Shaping a minibinder against a HotDog domain

A phenylalanine on a helix, beside the open edge of a β-sheet, was the landmark of this site. It belonged to our target, a HotDog ACOT-type domain-containing protein, of which the sequence here may be a single domain. None of the structures or effects that follow was tested experimentally; all were computed predictions.

The target: MPTDTNPAGDIFGGWLVSQMDLAAGTAAAFRAQGRCVTVAIDSFIFHEPVIVGDEVSIYTKIVQTGRSSMVIHVETWRRARNTKDRRKVTQGKFTFVALDENRKPRPLPPEDGFDTVTA

The starting minibinder, 67 residues long: MTEAVERLIELLEEGNFSEVERFFREERPDFEIEILRESRDSDGYRYFLALFRDGDEFYVVLTIFIR

Folding the sequences together gives this model.
């Protein structure tokens, strides 16, 4: 949202964390093959601001799983339009829990290499 | 993080989407890429949400162009 900037044009951290949650939640939903909920967000230090004009990339990878839980490492990098250098903005971990149709925790499906959902 | 995922991130940051298709078709056909969501300019941000698979592992990458 354009209203998520401060007067100097910086993107404040709350918005950025919400985008990181979206990316991590997508990874969780694909691993769990269904609905997930964020249960913990931990260890964010913002090393640099994100400003208008930046290209921002949010990388996510599942680094740990439990019976129904997934710990997802998230890194956010920026590149100003006038340079080729990428700089790390922040990193942290999001923990998700897979839910059943009644919004109760459920076991993760077995891991496989590809999602082969077909008709 | 694999070199293929790093290359995907670079191409998305550059907005070079035709090269994404070419790179994975020609250089890394062992990987699968799916663009899950993209915004239009009318949304206030231009972004892409992509799933990338390399065997048993997958990554989700969200690229946002701050306008």

At the start, the binder's third strand paired with the target's sheet edge, from Gly53 to Thr60. Its side chains reached toward the target helix bearing Trp15, Gln19 and Phe30, while the binder's first helix lay across the target's Ser57 and Tyr59. Each round made substitutions in the best design so far, which we will call the template.

Round 1. For L62H, the model expected binding to rise. Leu62, on the binder's third strand, had rested against the target's Gln19, Ala23 and Ile58. Histidine kept the packing and backbone pairing with Ile58 and added a hydrogen bond to Gln19. A ring that can both pack and hydrogen-bond plausibly suited this partly polar spot. His62 entered the template.

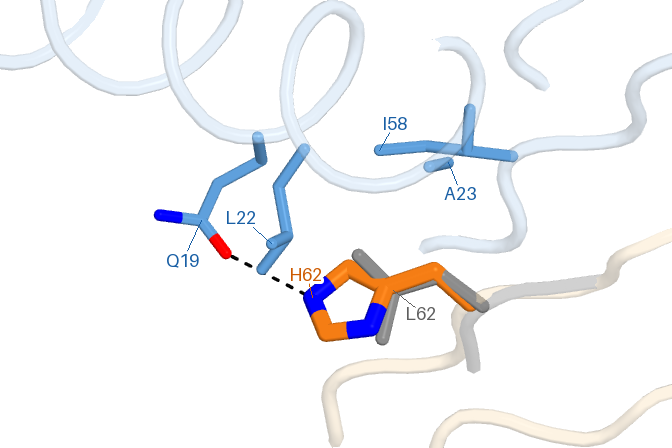
L62H beside target Gln19, Leu22, Ala23 and Ile58, with the old side chain gray, the new one orange and target residues blue. These views use one predicted model apiece and draw its polar contacts as dashes; some don't hold up in repeat predictions, and the text doesn't count them.

Round 2. The variant carrying Y59I and H62D was predicted to bind far less tightly than the template. On the third strand, the binder's Tyr59 had touched the target's Lys61, and His62 had bonded to the target's Gln19. The variant could not be placed reliably, so there were no new contacts to read, and neither substitution could be blamed alone.

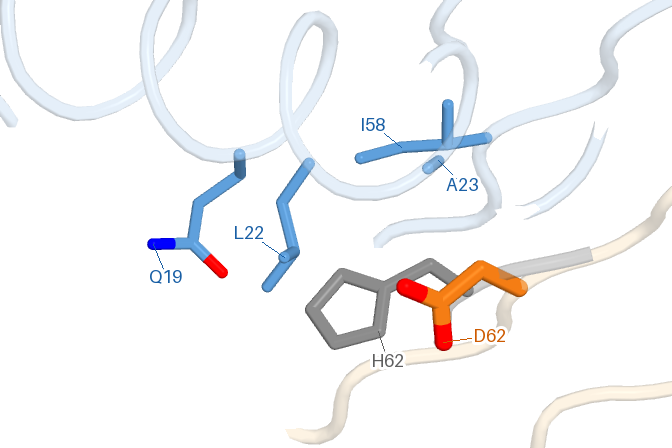
H62D with target Gln19, Leu22, Ala23 and Ile58.

Round 3. With L36F, the computed change in binding was a steep decrease. Leu36, on the binder's first strand, had leaned on the target's Phe30. A larger, stiffer ring may have crowded that spot, but with no trustworthy model of the complex this remained a guess.

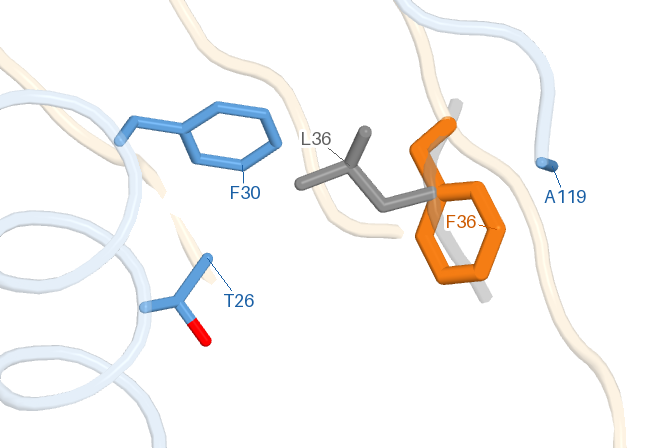
L36F with target Thr26, Phe30 and Ala119.

Round 4. When we examined D43R, the predicted result was a gain over the template. Asp43, in a binder loop, had made no lasting contact, and arginine only grazed the target's Asp4 and Trp15. Elsewhere, the binder's Ile64 picked up the target's Val56, and its Arg67 bonded to the backbone of target Gly53. A positive charge near Asp4 may have helped, though such light contact explained little. Arg43 was carried forward.

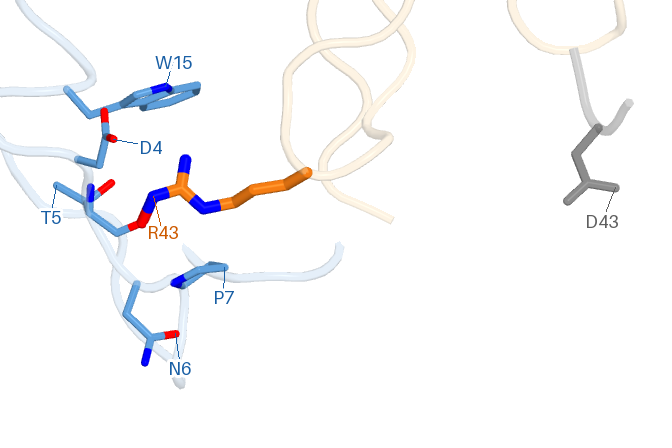
D43R near target Asp4, Pro7 and Trp15, with the old binder laid onto the new pose.

Round 5. It seemed that V5Q left predicted affinity much lower. Val5, on the binder's first helix, had packed against the target's Tyr59, whereas glutamine found no steady partner. The neighboring Glu6 also lost its salt bridge to the target's Arg86. A compact hydrophobic side chain probably helped seat this helix on the aromatic ring.

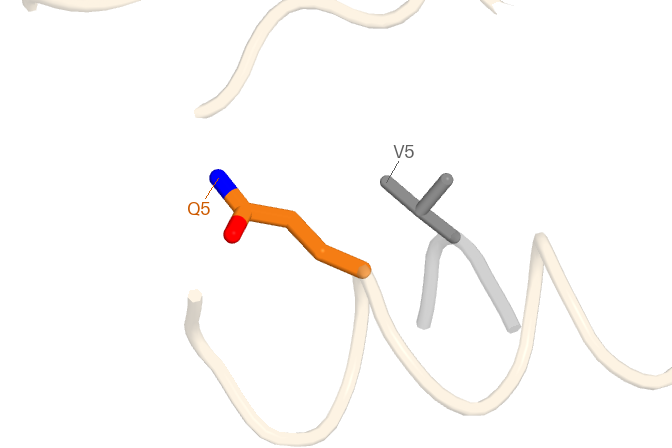
V5Q, with the old binder laid onto the new pose and no target residue close enough to draw.

Round 6. For E13R, the model expected binding to fall. Glu13, on the same helix, had formed a salt bridge with the target's Arg79 while lying near its Glu55. Arginine reversed the arrangement, bridging to Glu55 and bringing a like charge close to Arg79. Of the two, Arg79 appeared to be the more valuable partner.

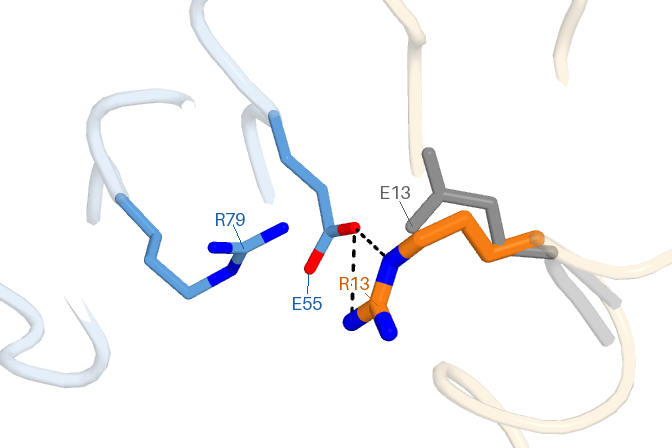
E13R with target Glu55 and Arg79.

Round 7. The E6Q variant was predicted to bind much more weakly than the template. The binder's Glu6 had packed against the target's Arg86 and formed a salt bridge with it. Glutamine, similar in size but uncharged, held neither contact, which suggested that the charge mattered in this template.

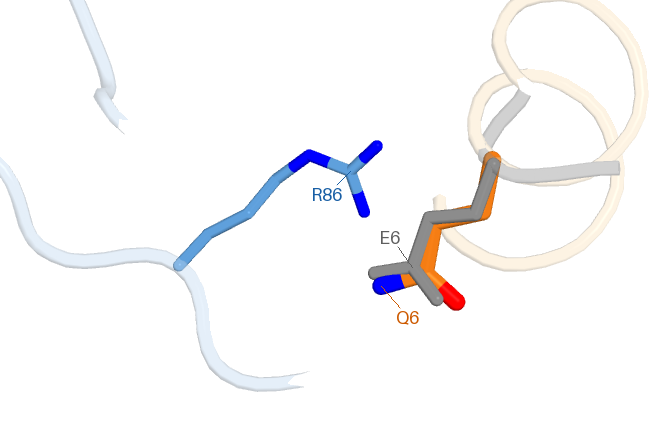
E6Q with target Arg86.

Round 8. With E34I and F58I together, the computed change was a large increase in binding. On the binder's first strand, Glu34 had lacked a stable contact, and isoleucine now packed on the target's Phe30. On the third, Ile58 kept phenylalanine's contacts with target Ala27, Phe30, Arg31 and Ile62, and added backbone pairing with Ile62. Branched hydrophobic residues favor strands and may have fitted better around Phe30, though the credit could not be divided. The binder's Glu13 also gained hydrogen bonds to target Ser57 and the Arg79 backbone, while its Glu6 let go of Arg86, so that bridge was not always needed. Both substitutions joined the template.

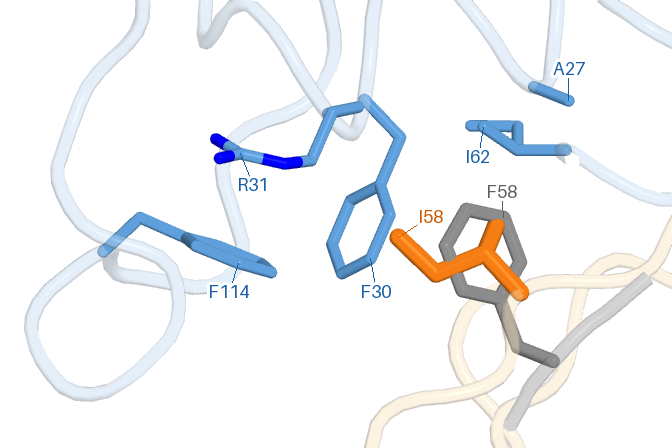
F58I with target Ala27, Phe30, Arg31, Ile62 and Phe114.

Round 9. For E13D, the predicted result was a loss relative to the template. Aspartate kept the binder's hydrogen bonds to target Ser57 and Arg79, and its salt bridges to Arg79 and Arg86. Being a carbon shorter, however, it lost the packing on Glu55 and Arg79, and its charge sat close to Glu55. Length apparently counted as well as charge.

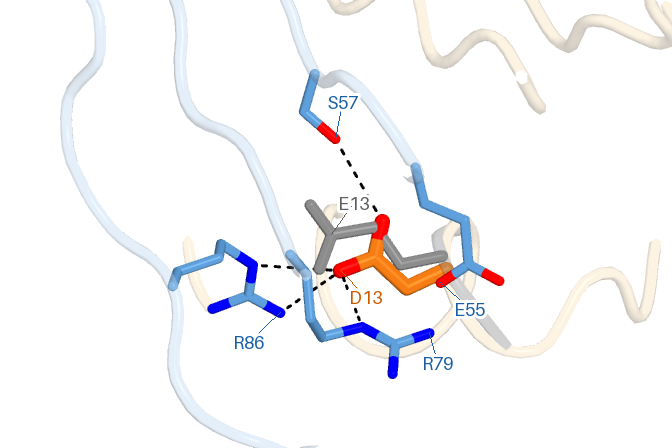
E13D with target Glu55, Ser57, Arg79 and Arg86.

Round 10. It appeared that E14D left predicted affinity about where it was. Glu14, on the binder's first helix, had a salt bridge to the target's Lys84; aspartate kept it and added one to Arg79. Either acid seemed to serve beside this basic loop, and the template retained glutamate.

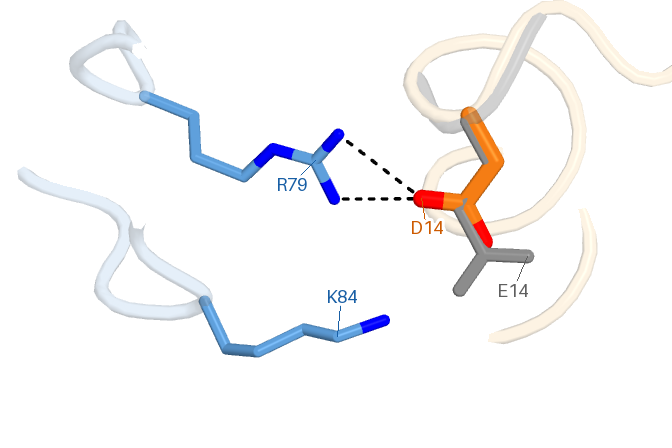
E14D with target Arg79 and Lys84.

Round 11. For D56Y, the model expected weaker binding. Asp56, in a binder loop, had sat near the like charges of the target's Glu111 and Asp112, and tyrosine packed against both instead. That looked like relief, but the binder's Arg43 lost its packing on target Trp15, as did Glu57 on target Lys61. Those losses may have outweighed any local benefit.

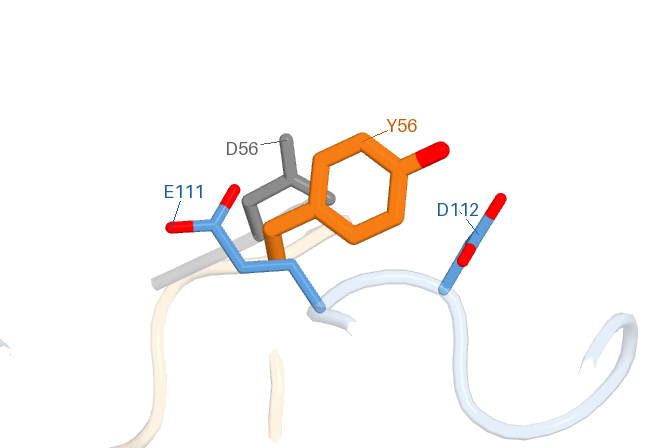
D56Y with target Glu111 and Asp112.

Round 12. The L51I variant was predicted to bind less tightly than the template. On the binder's second strand, isoleucine kept leucine's contact with the target's Phe30 and added Thr26. However, the binder's Arg53 came off Phe30, and its Glu57 lost a salt bridge to target Lys61. Branching nearer the backbone may have shifted the fit.

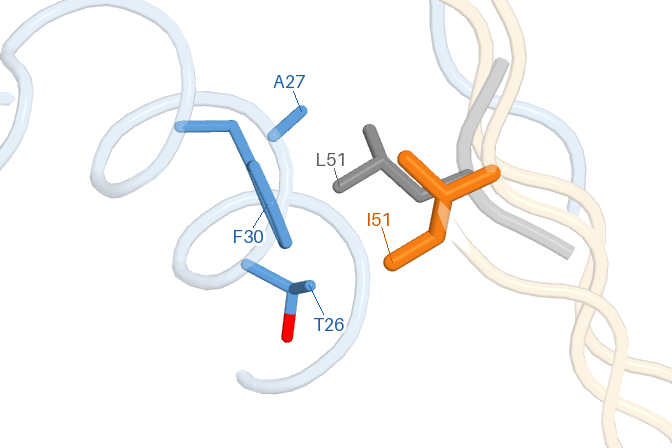
L51I with target Thr26, Ala27 and Phe30.

Round 13. With I58L and H62N, the computed change in binding was a decrease. The binder's Leu58 touched the same residues as isoleucine but lost the backbone pairing with target Ile62. Its Asn62 stayed paired with target Ile58, but gave up the packing there and the hydrogen bond to Gln19. Either loss along the third strand could have been responsible.

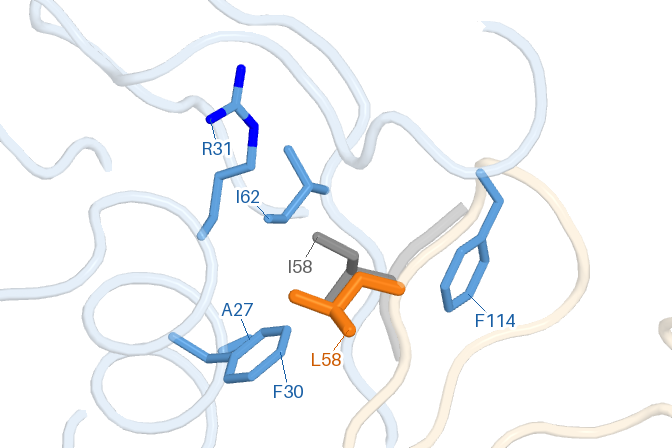
I58L with target Ala27, Phe30, Arg31, Ile62 and Phe114.

Round 14. When we examined R43I, the predicted result was a heavy loss. In this template, the binder's Arg43 had lain against the target's Trp15, while isoleucine made no consistent contact. Arginine's long, positively charged side chain suits an aromatic face, and perhaps offered a reach that both aspartate and isoleucine lacked.

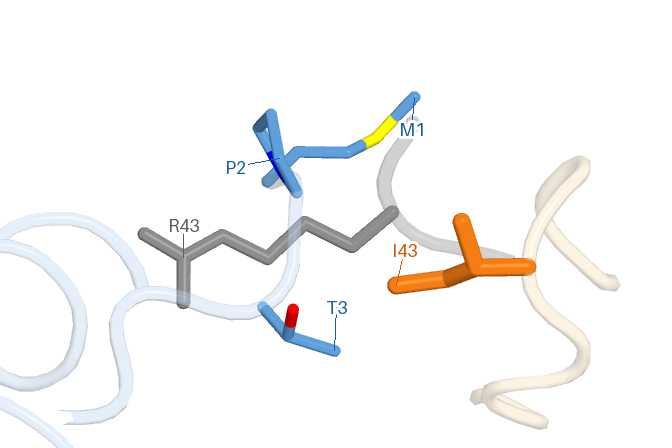
R43I near target Met1, Pro2 and Thr3, with the old binder laid onto the new pose.

Round 15. It seemed that I9Y left predicted affinity far lower. Ile9, on the binder's first helix, had only brushed the target's Ser57, Tyr59 and Arg86, whereas tyrosine packed on Ser57, Trp77 and Arg86. Meanwhile, the binder's Glu13 lost its packing on target Glu55, and Glu14 its bridge to Lys84. The bulky ring may have nudged the helix out of place.

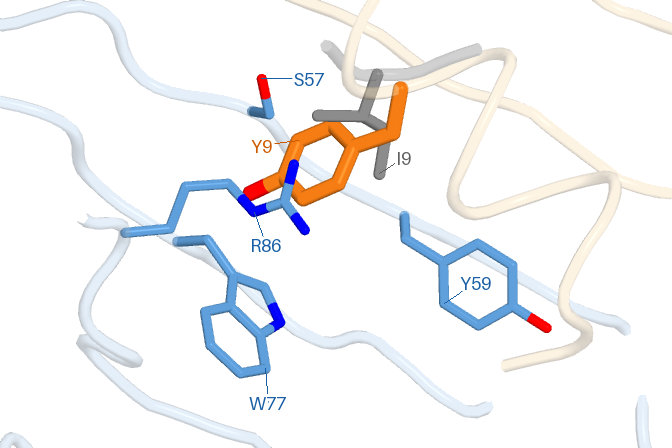
I9Y with target Ser57, Tyr59, Trp77 and Arg86.

Round 16. For E13R, now on the newer template, the model expected binding to fall sharply. Arginine again bridged to the target's Glu55 and sat close to Arg79, but it forfeited hydrogen bonds to Ser57 and the Arg79 backbone, along with salt bridges to Arg79 and Arg86. The penalty exceeded that of round 6, probably because the binder's glutamate now had more to lose.

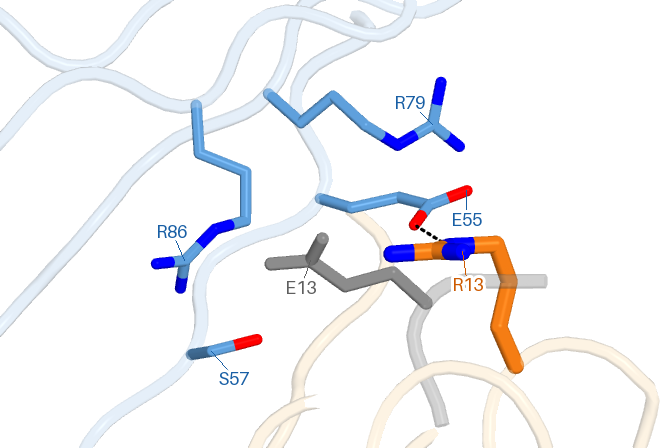
E13R with target Glu55, Ser57, Arg79 and Arg86.

Round 17. The variant with E13S and E57H was predicted to bind less tightly than the template. The binder's Ser13 replaced glutamate's network with a hydrogen bond to the target's Glu55. On the third strand, His57 still packed on the target's Lys61 but lacked the salt bridge. Both removed an acid from beside basic partners, and their effects could not be separated.

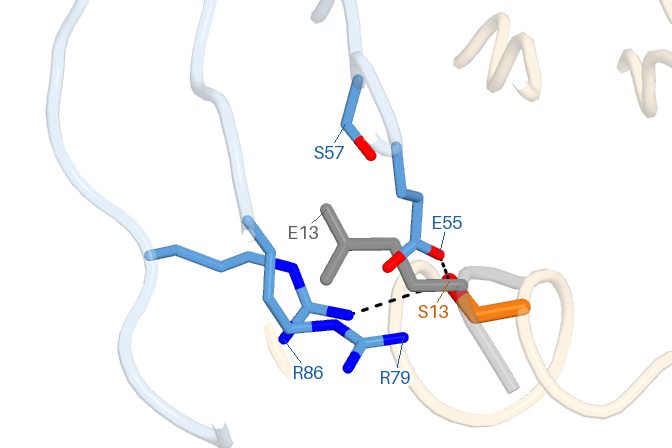
E13S with target Glu55, Ser57, Arg79 and Arg86.

Round 18. With D56L, the computed change in binding was downward. Like tyrosine, leucine traded the binder's like-charge approach to target Glu111 and Asp112 for packing, and again the packing of Arg43 on Trp15 and of Glu57 on Lys61 went. Aspartate may have supported the loop's shape, though the contacts did not establish that.

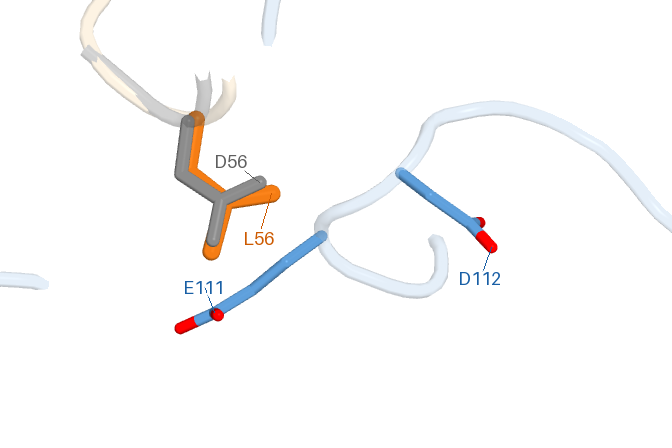
D56L with target Glu111 and Asp112.

The best design overall was the template from round 8, carrying E34I, D43R, F58I and L62H. It had a confidently modelled interface and was predicted to bind far better than the start.

Its sequence: MTEAVERLIELLEEGNFSEVERFFREERPDFEIIILRESRDSRGYRYFLALFRDGDEIYVVHTIFIR

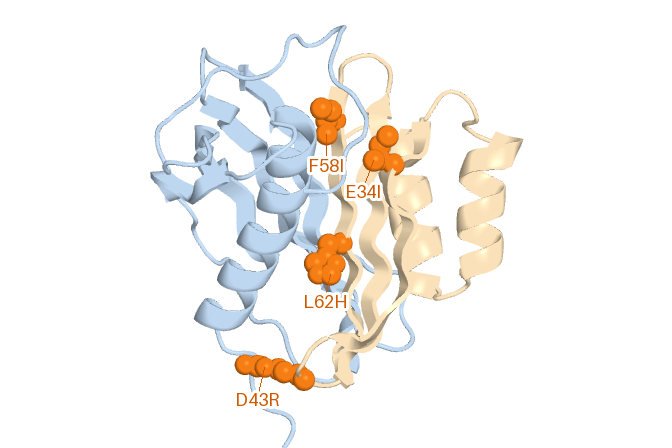
The whole final complex, with the target pale blue, the binder pale orange and side chains that differ from the start as orange spheres.

So what did this target want? The predictions favored a binder strand paired along the sheet edge from target Gly53 to Ile62, with hydrophobic side chains at binder positions 58, 60, 64 and 66. Around the target's Phe30, they favored aliphatic residues: Ile34 and Ile58, tested only together, and Leu51. They also favored histidine at binder position 62 facing Gln19, and arginine at 43 beside Trp15.

On the binder's helix, the preferences were a compact hydrophobic residue at 5 against target Tyr59, glutamate at 13 reaching Ser57, Arg79 and Arg86, and either acid at 14 near Lys84. The predictions argued against aromatic bulk at binder positions 9 and 36, neutralizing Glu6 while it held Arg86, shortening Glu13 or reversing its charge, and putting tyrosine or leucine in place of Asp56. Extra contacts at one position were often a poor bargain when established ones elsewhere slipped away.